# Substitutions in a nanobody against a Methylocystis blue copper protein

The starting design is a nanobody that rests its three CDR loops and part of its framework against loops of the target, a blue (type 1) copper domain-containing protein from Methylocystis.

Target sequence: MKSLLLSRRLSLTIGLAALAASPSALAEPAPTQINIEHYAFGPPELTVKAGEKVSFVNNDQIPHSVVVQAPNGETFRSKEQLDEGEAFNVVFSTAGEAAYFCDLHPGMRGKITVTK

Starting design: EVQLVESGGGLVQAGGSLRLSCAASGFTFSDYIMDWYRQAPGKQRVVVASIDSDGRTYYSNSVKGRFTISRDNAKNTVYLQMNSLKPEDTAVYYCAAPRPPSDGLPPETYWGQGTQVTVSS

Predicted complex (target, then binder):
Amino acid sequence: MKSLLLSRRLSLTIGLAALAASPSALAEPAPTQINIEHYAFGPPELTVKAGEKVSFVNNDQIPHSVVVQAPNGETFRSKEQLDEGEAFNVVFSTAGEAAYFCDLHPGMRGKITVTK
Amino acid sequence: EVQLVESGGGLVQAGGSLRLSCAASGFTFSDYIMDWYRQAPGKQRVVVASIDSDGRTYYSNSVKGRFTISRDNAKNTVYLQMNSLKPEDTAVYYCAAPRPPSDGLPPETYWGQGTQVTVSS
Repeated sequence: MKSLLLSRRLSLTIGLAALAASPSALAEPAPTQINIEHYAFGPPELTVKAGEKVSFVNNDQIPHSVVVQAPNGETFRSKEQLDEGEAFNVVFSTAGEAAYFCDLHPGMRGKITVTK
Repeated sequence: EVQLVESGGGLVQAGGSLRLSCAASGFTFSDYIMDWYRQAPGKQRVVVASIDSDGRTYYSNSVKGRFTISRDNAKNTVYLQMNSLKPEDTAVYYCAAPRPPSDGLPPETYWGQGTQVTVSS
């Protein structure tokens, strides 16, 4: 009875185990986004954990800038003119309150609360 | 009541010039950013130029070097000087006054009625 040996060759399809080799791709959350539109930041107040990426995206046709004053006293600056569709990303290492504003347009501001 | 009233549009030959005016009332004009937008037939409304309360200006690439935005805070008026006009500049031109954000208030933009500019070849 040699037919059993031929049927066992179909069990060699164990390709699923090789797909689990990329653990870093499973750990990446979508960035929290702050939209710039109508000369305003939305949301104007946001809470994130330290280490989370915050993405500022300009959806206005007018250029804007983003200046972030981090809780540790560090300042992060976008390019002077963040054009329509462009983004500026920030990661906070220190818990506390960060303030941000557009230095091109007075009154455009917001706040990020960074938790541990 | 906020009002923005554009004037100075019309028909002009290519290479010509026009000056648009926008008279504003109902708000503290000197505190506001003032914008010009335009809308060509069948197209989205797009930015042309902007001037902030400090006099800093922005121009879209399609008009940079040909158009000049200015403001007269004593007359509550914003201007658009349009030189070297092209048929591609044919549009309705709108004055806009985005209200600065303030605590607890949503953003708002005031719009004028628009003025037609037609550039013939």

Numbering is sequential along each chain and follows no antibody scheme. Every structure, gain, loss and tie described here is computed rather than measured.

The binder's Ile33, Asp35 and Pro98 surround target Tyr39, with Asp35 hydrogen-bonding to it. Binder Arg45 and Val47 make backbone hydrogen bonds to target Gln61, and binder Tyr58 lies against target Ile62 and Pro63. In CDR3, Pro101 and Pro107 meet target Ala40. Each round modifies the parent, meaning the best design so far.

## Round 1: I33H and S50M

Binder Ile33 rests on target Tyr39, while Ser50 grazes target Tyr39 and Ile62. What do histidine and methionine do here?

Result: Computed binding goes down sharply, and no reliable pose emerges. The larger side chains may crowd the tyrosine.

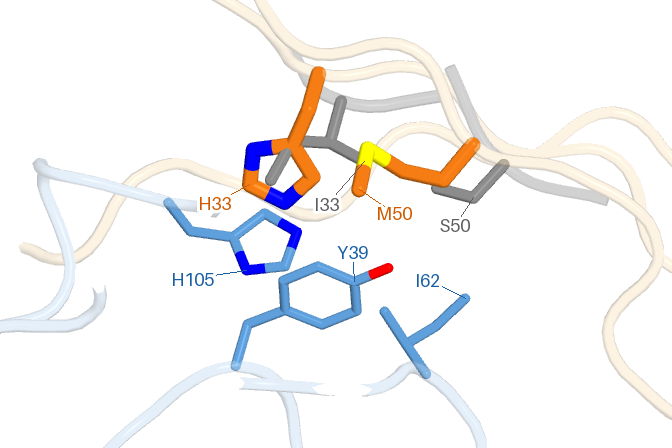
I33H and S50M, with old side chains in gray, new ones in orange, and target Tyr39, Ile62 and His105 in blue. Each close-up shows one of several predicted models, with close polar atoms joined by dashes; a bond that most other predictions lack is treated as absent in the text.

## Round 2: D35I, S50T and P101E

Binder Asp35 hydrogen-bonds to target Tyr39, Ser50 brushes it, and Pro101 contacts target Ala40. How does replacing all three fare?

Result: Predicted binding is much weaker, with no dependable pose. Isoleucine cannot supply aspartate's hydrogen bond, a plausible cost.

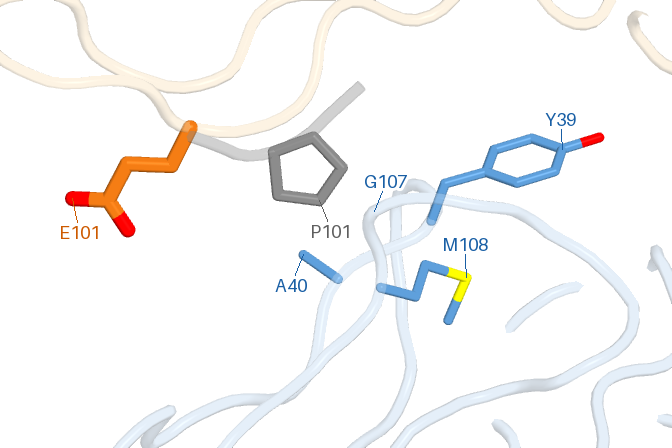
P101E, overlaid on the parent's pose, near target Tyr39, Ala40 and Met108.

## Round 3: I33L and D35N

Both CDR1 residues touch target Tyr39. What follows when each becomes a close chemical relative?

Result: Predicted affinity is far lower, and the binder's placement is uncertain. This site may be sensitive to side-chain branching, charge or both.

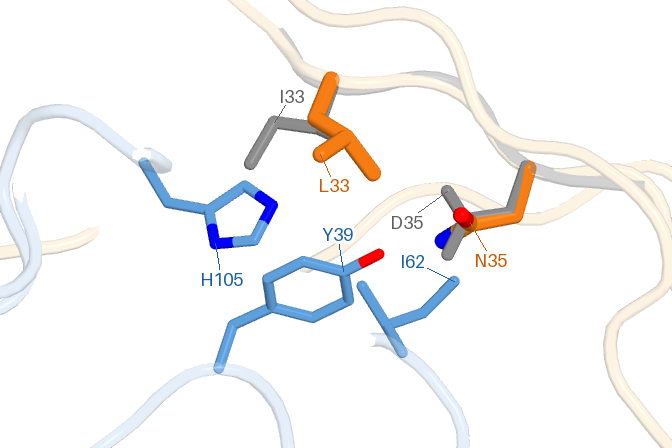
I33L and D35N, overlaid on the parent's pose, beside target Tyr39, Ile62 and His105.

## Round 4: S53Y and P107L

Ser53 in CDR2 has no lasting contact, while Pro107 in CDR3 lies against target His38 and Ala40. What do bulkier residues bring?

Result: The variant underperforms in silico and lacks a reliable pose. Losing proline's rigidity might loosen CDR3.

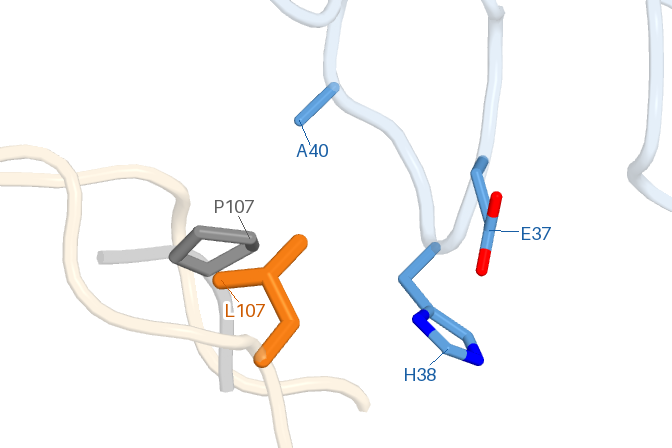
P107L near target Glu37, His38 and Ala40.

## Round 5: I33L, Y58F and P107N

Binder Ile33 touches target Tyr39, Tyr58 covers target Ile62 and Pro63, and Pro107 meets target His38 and Ala40. What happens when every CDR changes?

Result: The combination is predicted to impair binding severely. Without a trustworthy pose, contacts cannot explain why.

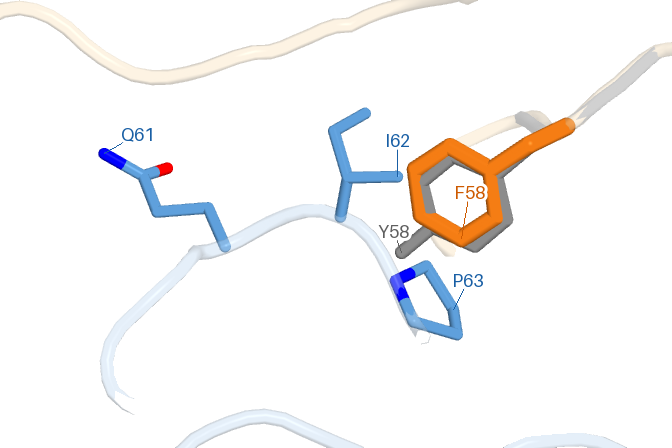
Y58F, overlaid on the parent's pose, beside target Gln61, Ile62 and Pro63.

## Round 6: I33M and D35F

Binder Ile33 and Asp35 flank target Tyr39. How do large nonpolar side chains compare?

Result: Computed binding goes down steeply, again without a settled pose. Phenylalanine probably adds too much bulk while removing a hydrogen-bond acceptor.

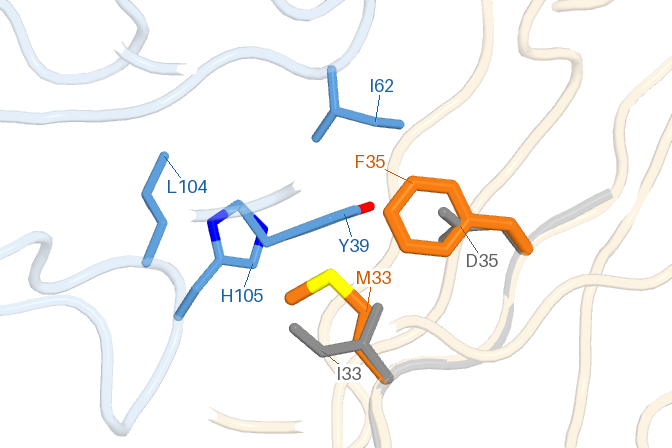
I33M and D35F, overlaid on the parent's pose, near target Tyr39, Ile62 and Leu104.

## Round 7: R56Y and P98Y

Arg56 in CDR2 skims target Asp103 and Leu104, and Pro98 in CDR3 rests on target Tyr39. What do two tyrosines change?

Result: Predicted binding is weaker. In a different pose, binder Tyr56 meets target Pro106, while binder Tyr98 contacts target Tyr39 and Ile62 and hydrogen-bonds to the former's backbone. Accommodating the rings may cost more than these contacts repay.

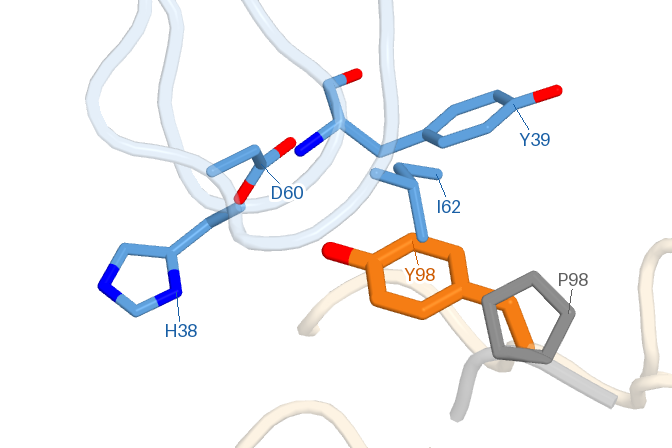
P98Y, with the parent overlaid on the new pose, near target Tyr39 and Ile62.

## Round 8: S53T and P98H

Binder Ser53 makes no steady contact, and Pro98 touches target Tyr39. How do threonine and histidine fare?

Result: Predicted affinity is higher, and this variant becomes the parent. Binder His98 keeps the contact, Thr53 stays unengaged, and Pro107 leaves target His38. A compact aromatic ring may suit target Tyr39, though neither substitution is tested alone.

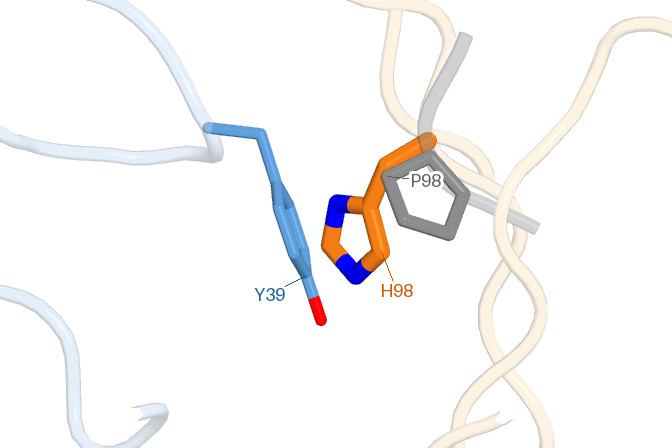
P98H beside target Tyr39.

## Round 9: T57E, Y58L and P100H

Binder Thr57 has no stable partner, Tyr58 covers target Ile62 and Pro63, and Pro100 grazes target Tyr39 and Met108. What does replacing them do?

Result: Computed binding goes up, and all three substitutions carry forward. The pose shifts, with binder Leu58 also reaching target Leu104, perhaps fitting this hydrophobic patch better than a flat ring. Framework Val46 and Ser60 gain contact with target Gln61, and Asn61 with target Asp83. Binder Arg45 loses its hydrogen bond, and Ile33 and Asp35 lose their packing against target Tyr39.

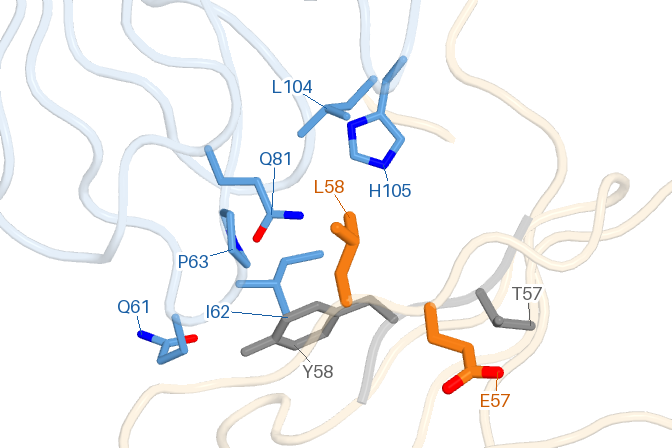
Y58L and T57E near target Ile62, Pro63, Gln81 and Leu104.

## Round 10: S30Y and P106V

Ser30 in CDR1 lacks a steady contact, while Pro106 in CDR3 sits against target Ala40. How do tyrosine and valine compare?

Result: The pair is predicted to impair binding. Binder Tyr30 finds no partner, and Val106 only brushes target Ala40. Although binder Asp35 and Arg56 gain contacts, CDR3 loses packing against target His105 and a backbone hydrogen bond to target Gly107, suggesting that proline shapes the loop.

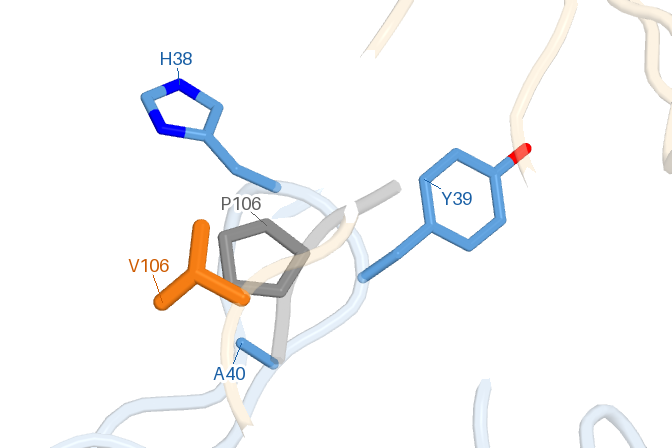
P106V near target His38, Tyr39 and Ala40.

## Round 11: D52V and T109W

Neither Asp52 in CDR2 nor Thr109 in CDR3 consistently touches the target. What do hydrophobic replacements do?

Result: Predicted binding is stronger, giving a new parent. Binder Trp109 reaches target Tyr39, and Val52 skims target Leu104 and His105. Binder Arg56 gains a salt bridge and hydrogen bond with target Asp103, and Leu58 reaches target Gln81, while binder Asn61 and Pro101 lose contacts. Removing a nearby negative charge may free the arginine to pair with the target.

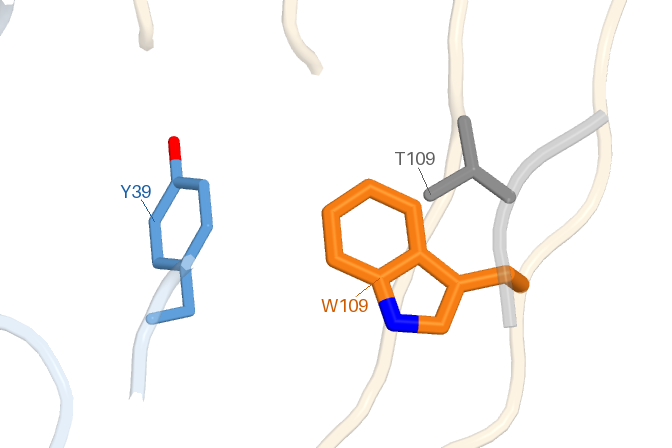
T109W beside target Tyr39.

## Round 12: D35I and H98F

Binder Asp35 and His98 both contact target Tyr39, the aspartate with a hydrogen bond. What if both become nonpolar?

Result: The variant underperforms badly in silico. Binder Ile35 still touches the tyrosine, but Phe98 hardly does. The missing hydrogen bond is a likely cause.

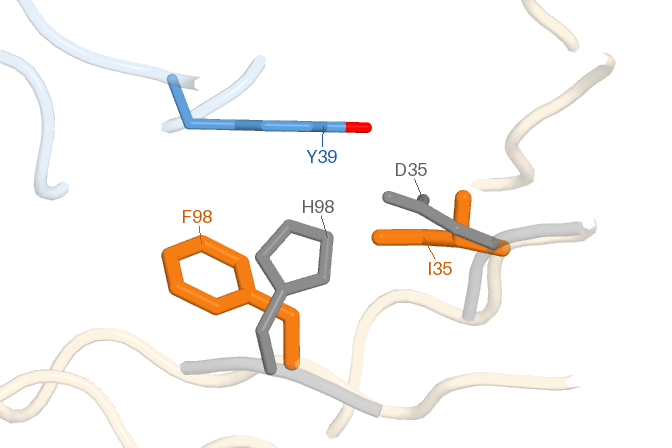
D35I and H98F around target Tyr39.

## Round 13: L58G and W109S

Binder Leu58 nestles against target Ile62, Gln81 and Leu104, and Trp109 against target Tyr39. What follows from shrinking both?

Result: Predicted affinity is much lower. The pose shifts, binder Gly58 only grazes target Ile62 and Pro63, and Ser109 holds no contact. Lost hydrophobic packing probably explains the drop.

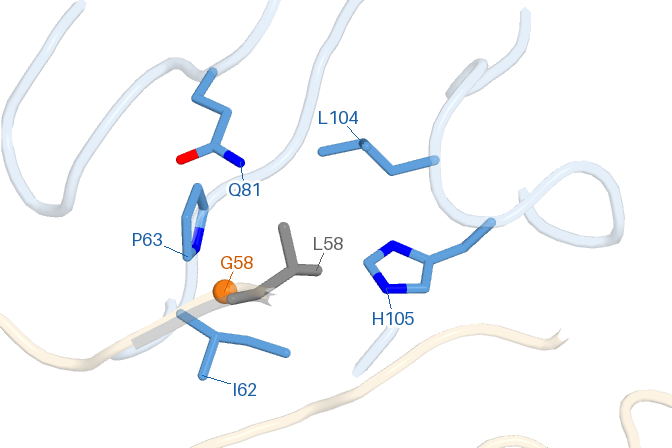
L58G near target Ile62, Pro63, Gln81 and Leu104.

## Round 14: H100S and S102Y

In CDR3, His100 contacts target Tyr39 and Gly107, while Ser102 brushes target Arg109. Does moving bulk along the loop matter?

Result: Computed binding is about unchanged, and the parent stays. Binder Ser100 keeps only target Gly107, while Tyr102 lies against target Arg109, so loss and gain may cancel.

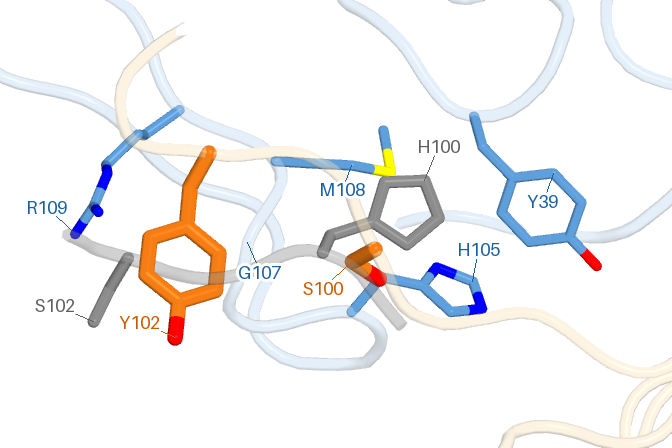
H100S and S102Y near target Tyr39, Gly107 and Arg109.

## Round 15: Y59L and W109L

Binder Tyr59 lightly touches target Gln61, Ile62 and Pro63, and Trp109 rests on target Tyr39. How do two leucines fare?

Result: Predicted affinity is similar, so the parent is kept. Binder Leu59 remains peripheral and Leu109 loses the contact. New contacts from binder Glu57, Leu58 and Pro106 to target Gln81, Pro63 and Ala40, respectively, may compensate.

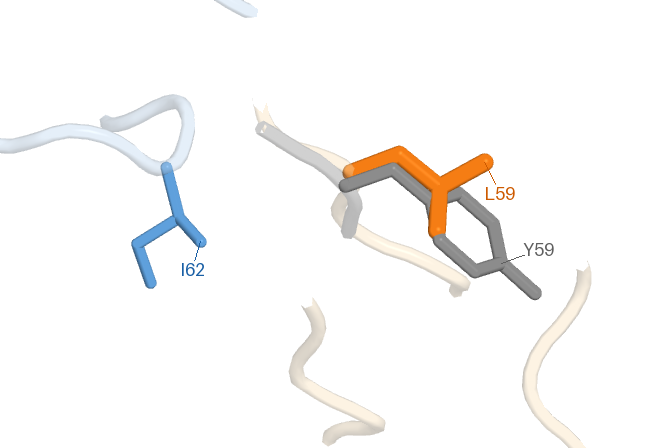
Y59L near target Ile62.

## Round 16: D35I and V52E

Binder Asp35 hydrogen-bonds to target Tyr39, and Val52 skims target Leu104 and His105. What if the negative charge moves from position 35 to 52?

Result: Predicted binding is far weaker. Binder Glu52 hydrogen-bonds to target His105, but Ile35 offers the tyrosine only packing. Binder Arg56 loses its salt bridge, and Leu58 leaves target Gln81. Both the lost hydrogen bond and the acid near the arginine may contribute.

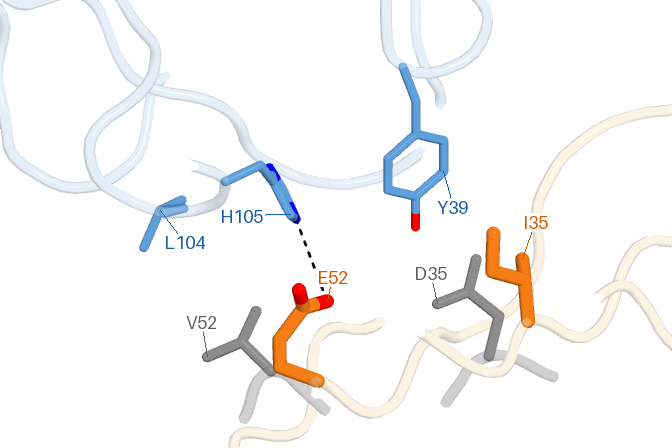
D35I and V52E near target Tyr39, Leu104 and His105.

## Round 17: V52T, H98F and H100S

Binder Val52 grazes target Leu104 and His105, both histidines contact target Tyr39, and His100 also meets target Gly107. What does replacing all three do?

Result: The variant roughly ties the parent in silico and is not kept. Binder Phe98 holds target Tyr39, while Thr52 and Ser100 make only glancing contacts. Binder Ile33 and Ser50 gain target His105 and Ile62, respectively. Tolerance of H98F here points toward D35I as the problem in round 12.

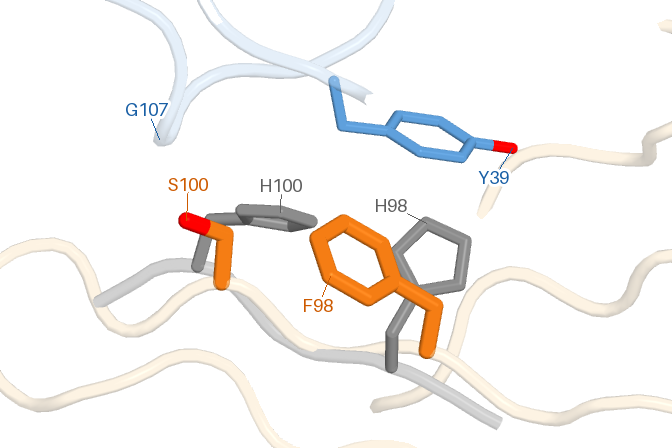
H98F and H100S near target Tyr39 and Gly107.

## The final design

The best design comes from round 11 and carries D52V, S53T, T57E, Y58L, P98H, P100H and T109W. Its predicted binding is far stronger than the starting design's, with a confidently modelled interface.

Final sequence: EVQLVESGGGLVQAGGSLRLSCAASGFTFSDYIMDWYRQAPGKQRVVVASIVTDGRELYSNSVKGRFTISRDNAKNTVYLQMNSLKPEDTAVYYCAAHRHPSDGLPPEWYWGQGTQVTVSS

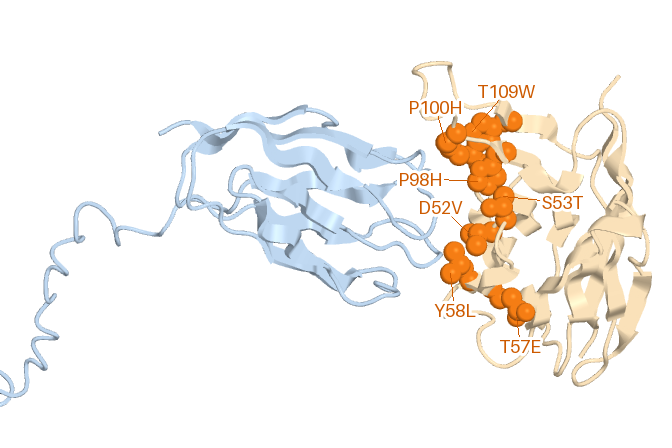
The final complex, with the target pale blue, the binder pale orange and substituted side chains as orange spheres.

## What this target wants from a binder

The predictions favor surrounding target Tyr39 with hydrogen-bond partners, binder Asp35 and Ser50, and a modest ring at position 98. Binder His100 and Trp109 add packing but appear replaceable when other contacts compensate.

They also favor leucine at binder position 58 against target Ile62, Gln81 and Leu104, with Val47 sharing target Ile62. Salt bridges join binder Arg56 to target Asp103 and binder Lys64 to target Asp83, and a small, uncharged residue at position 52 seems to support the first.

The main change to avoid is replacing binder Asp35, since every variant that does so has much weaker predicted binding. Changes at Ile33, an acid at 52, glycine at 58, and loss of binder Pro106 or Pro107 also look unfavorable, although all these substitutions are tested only alongside others.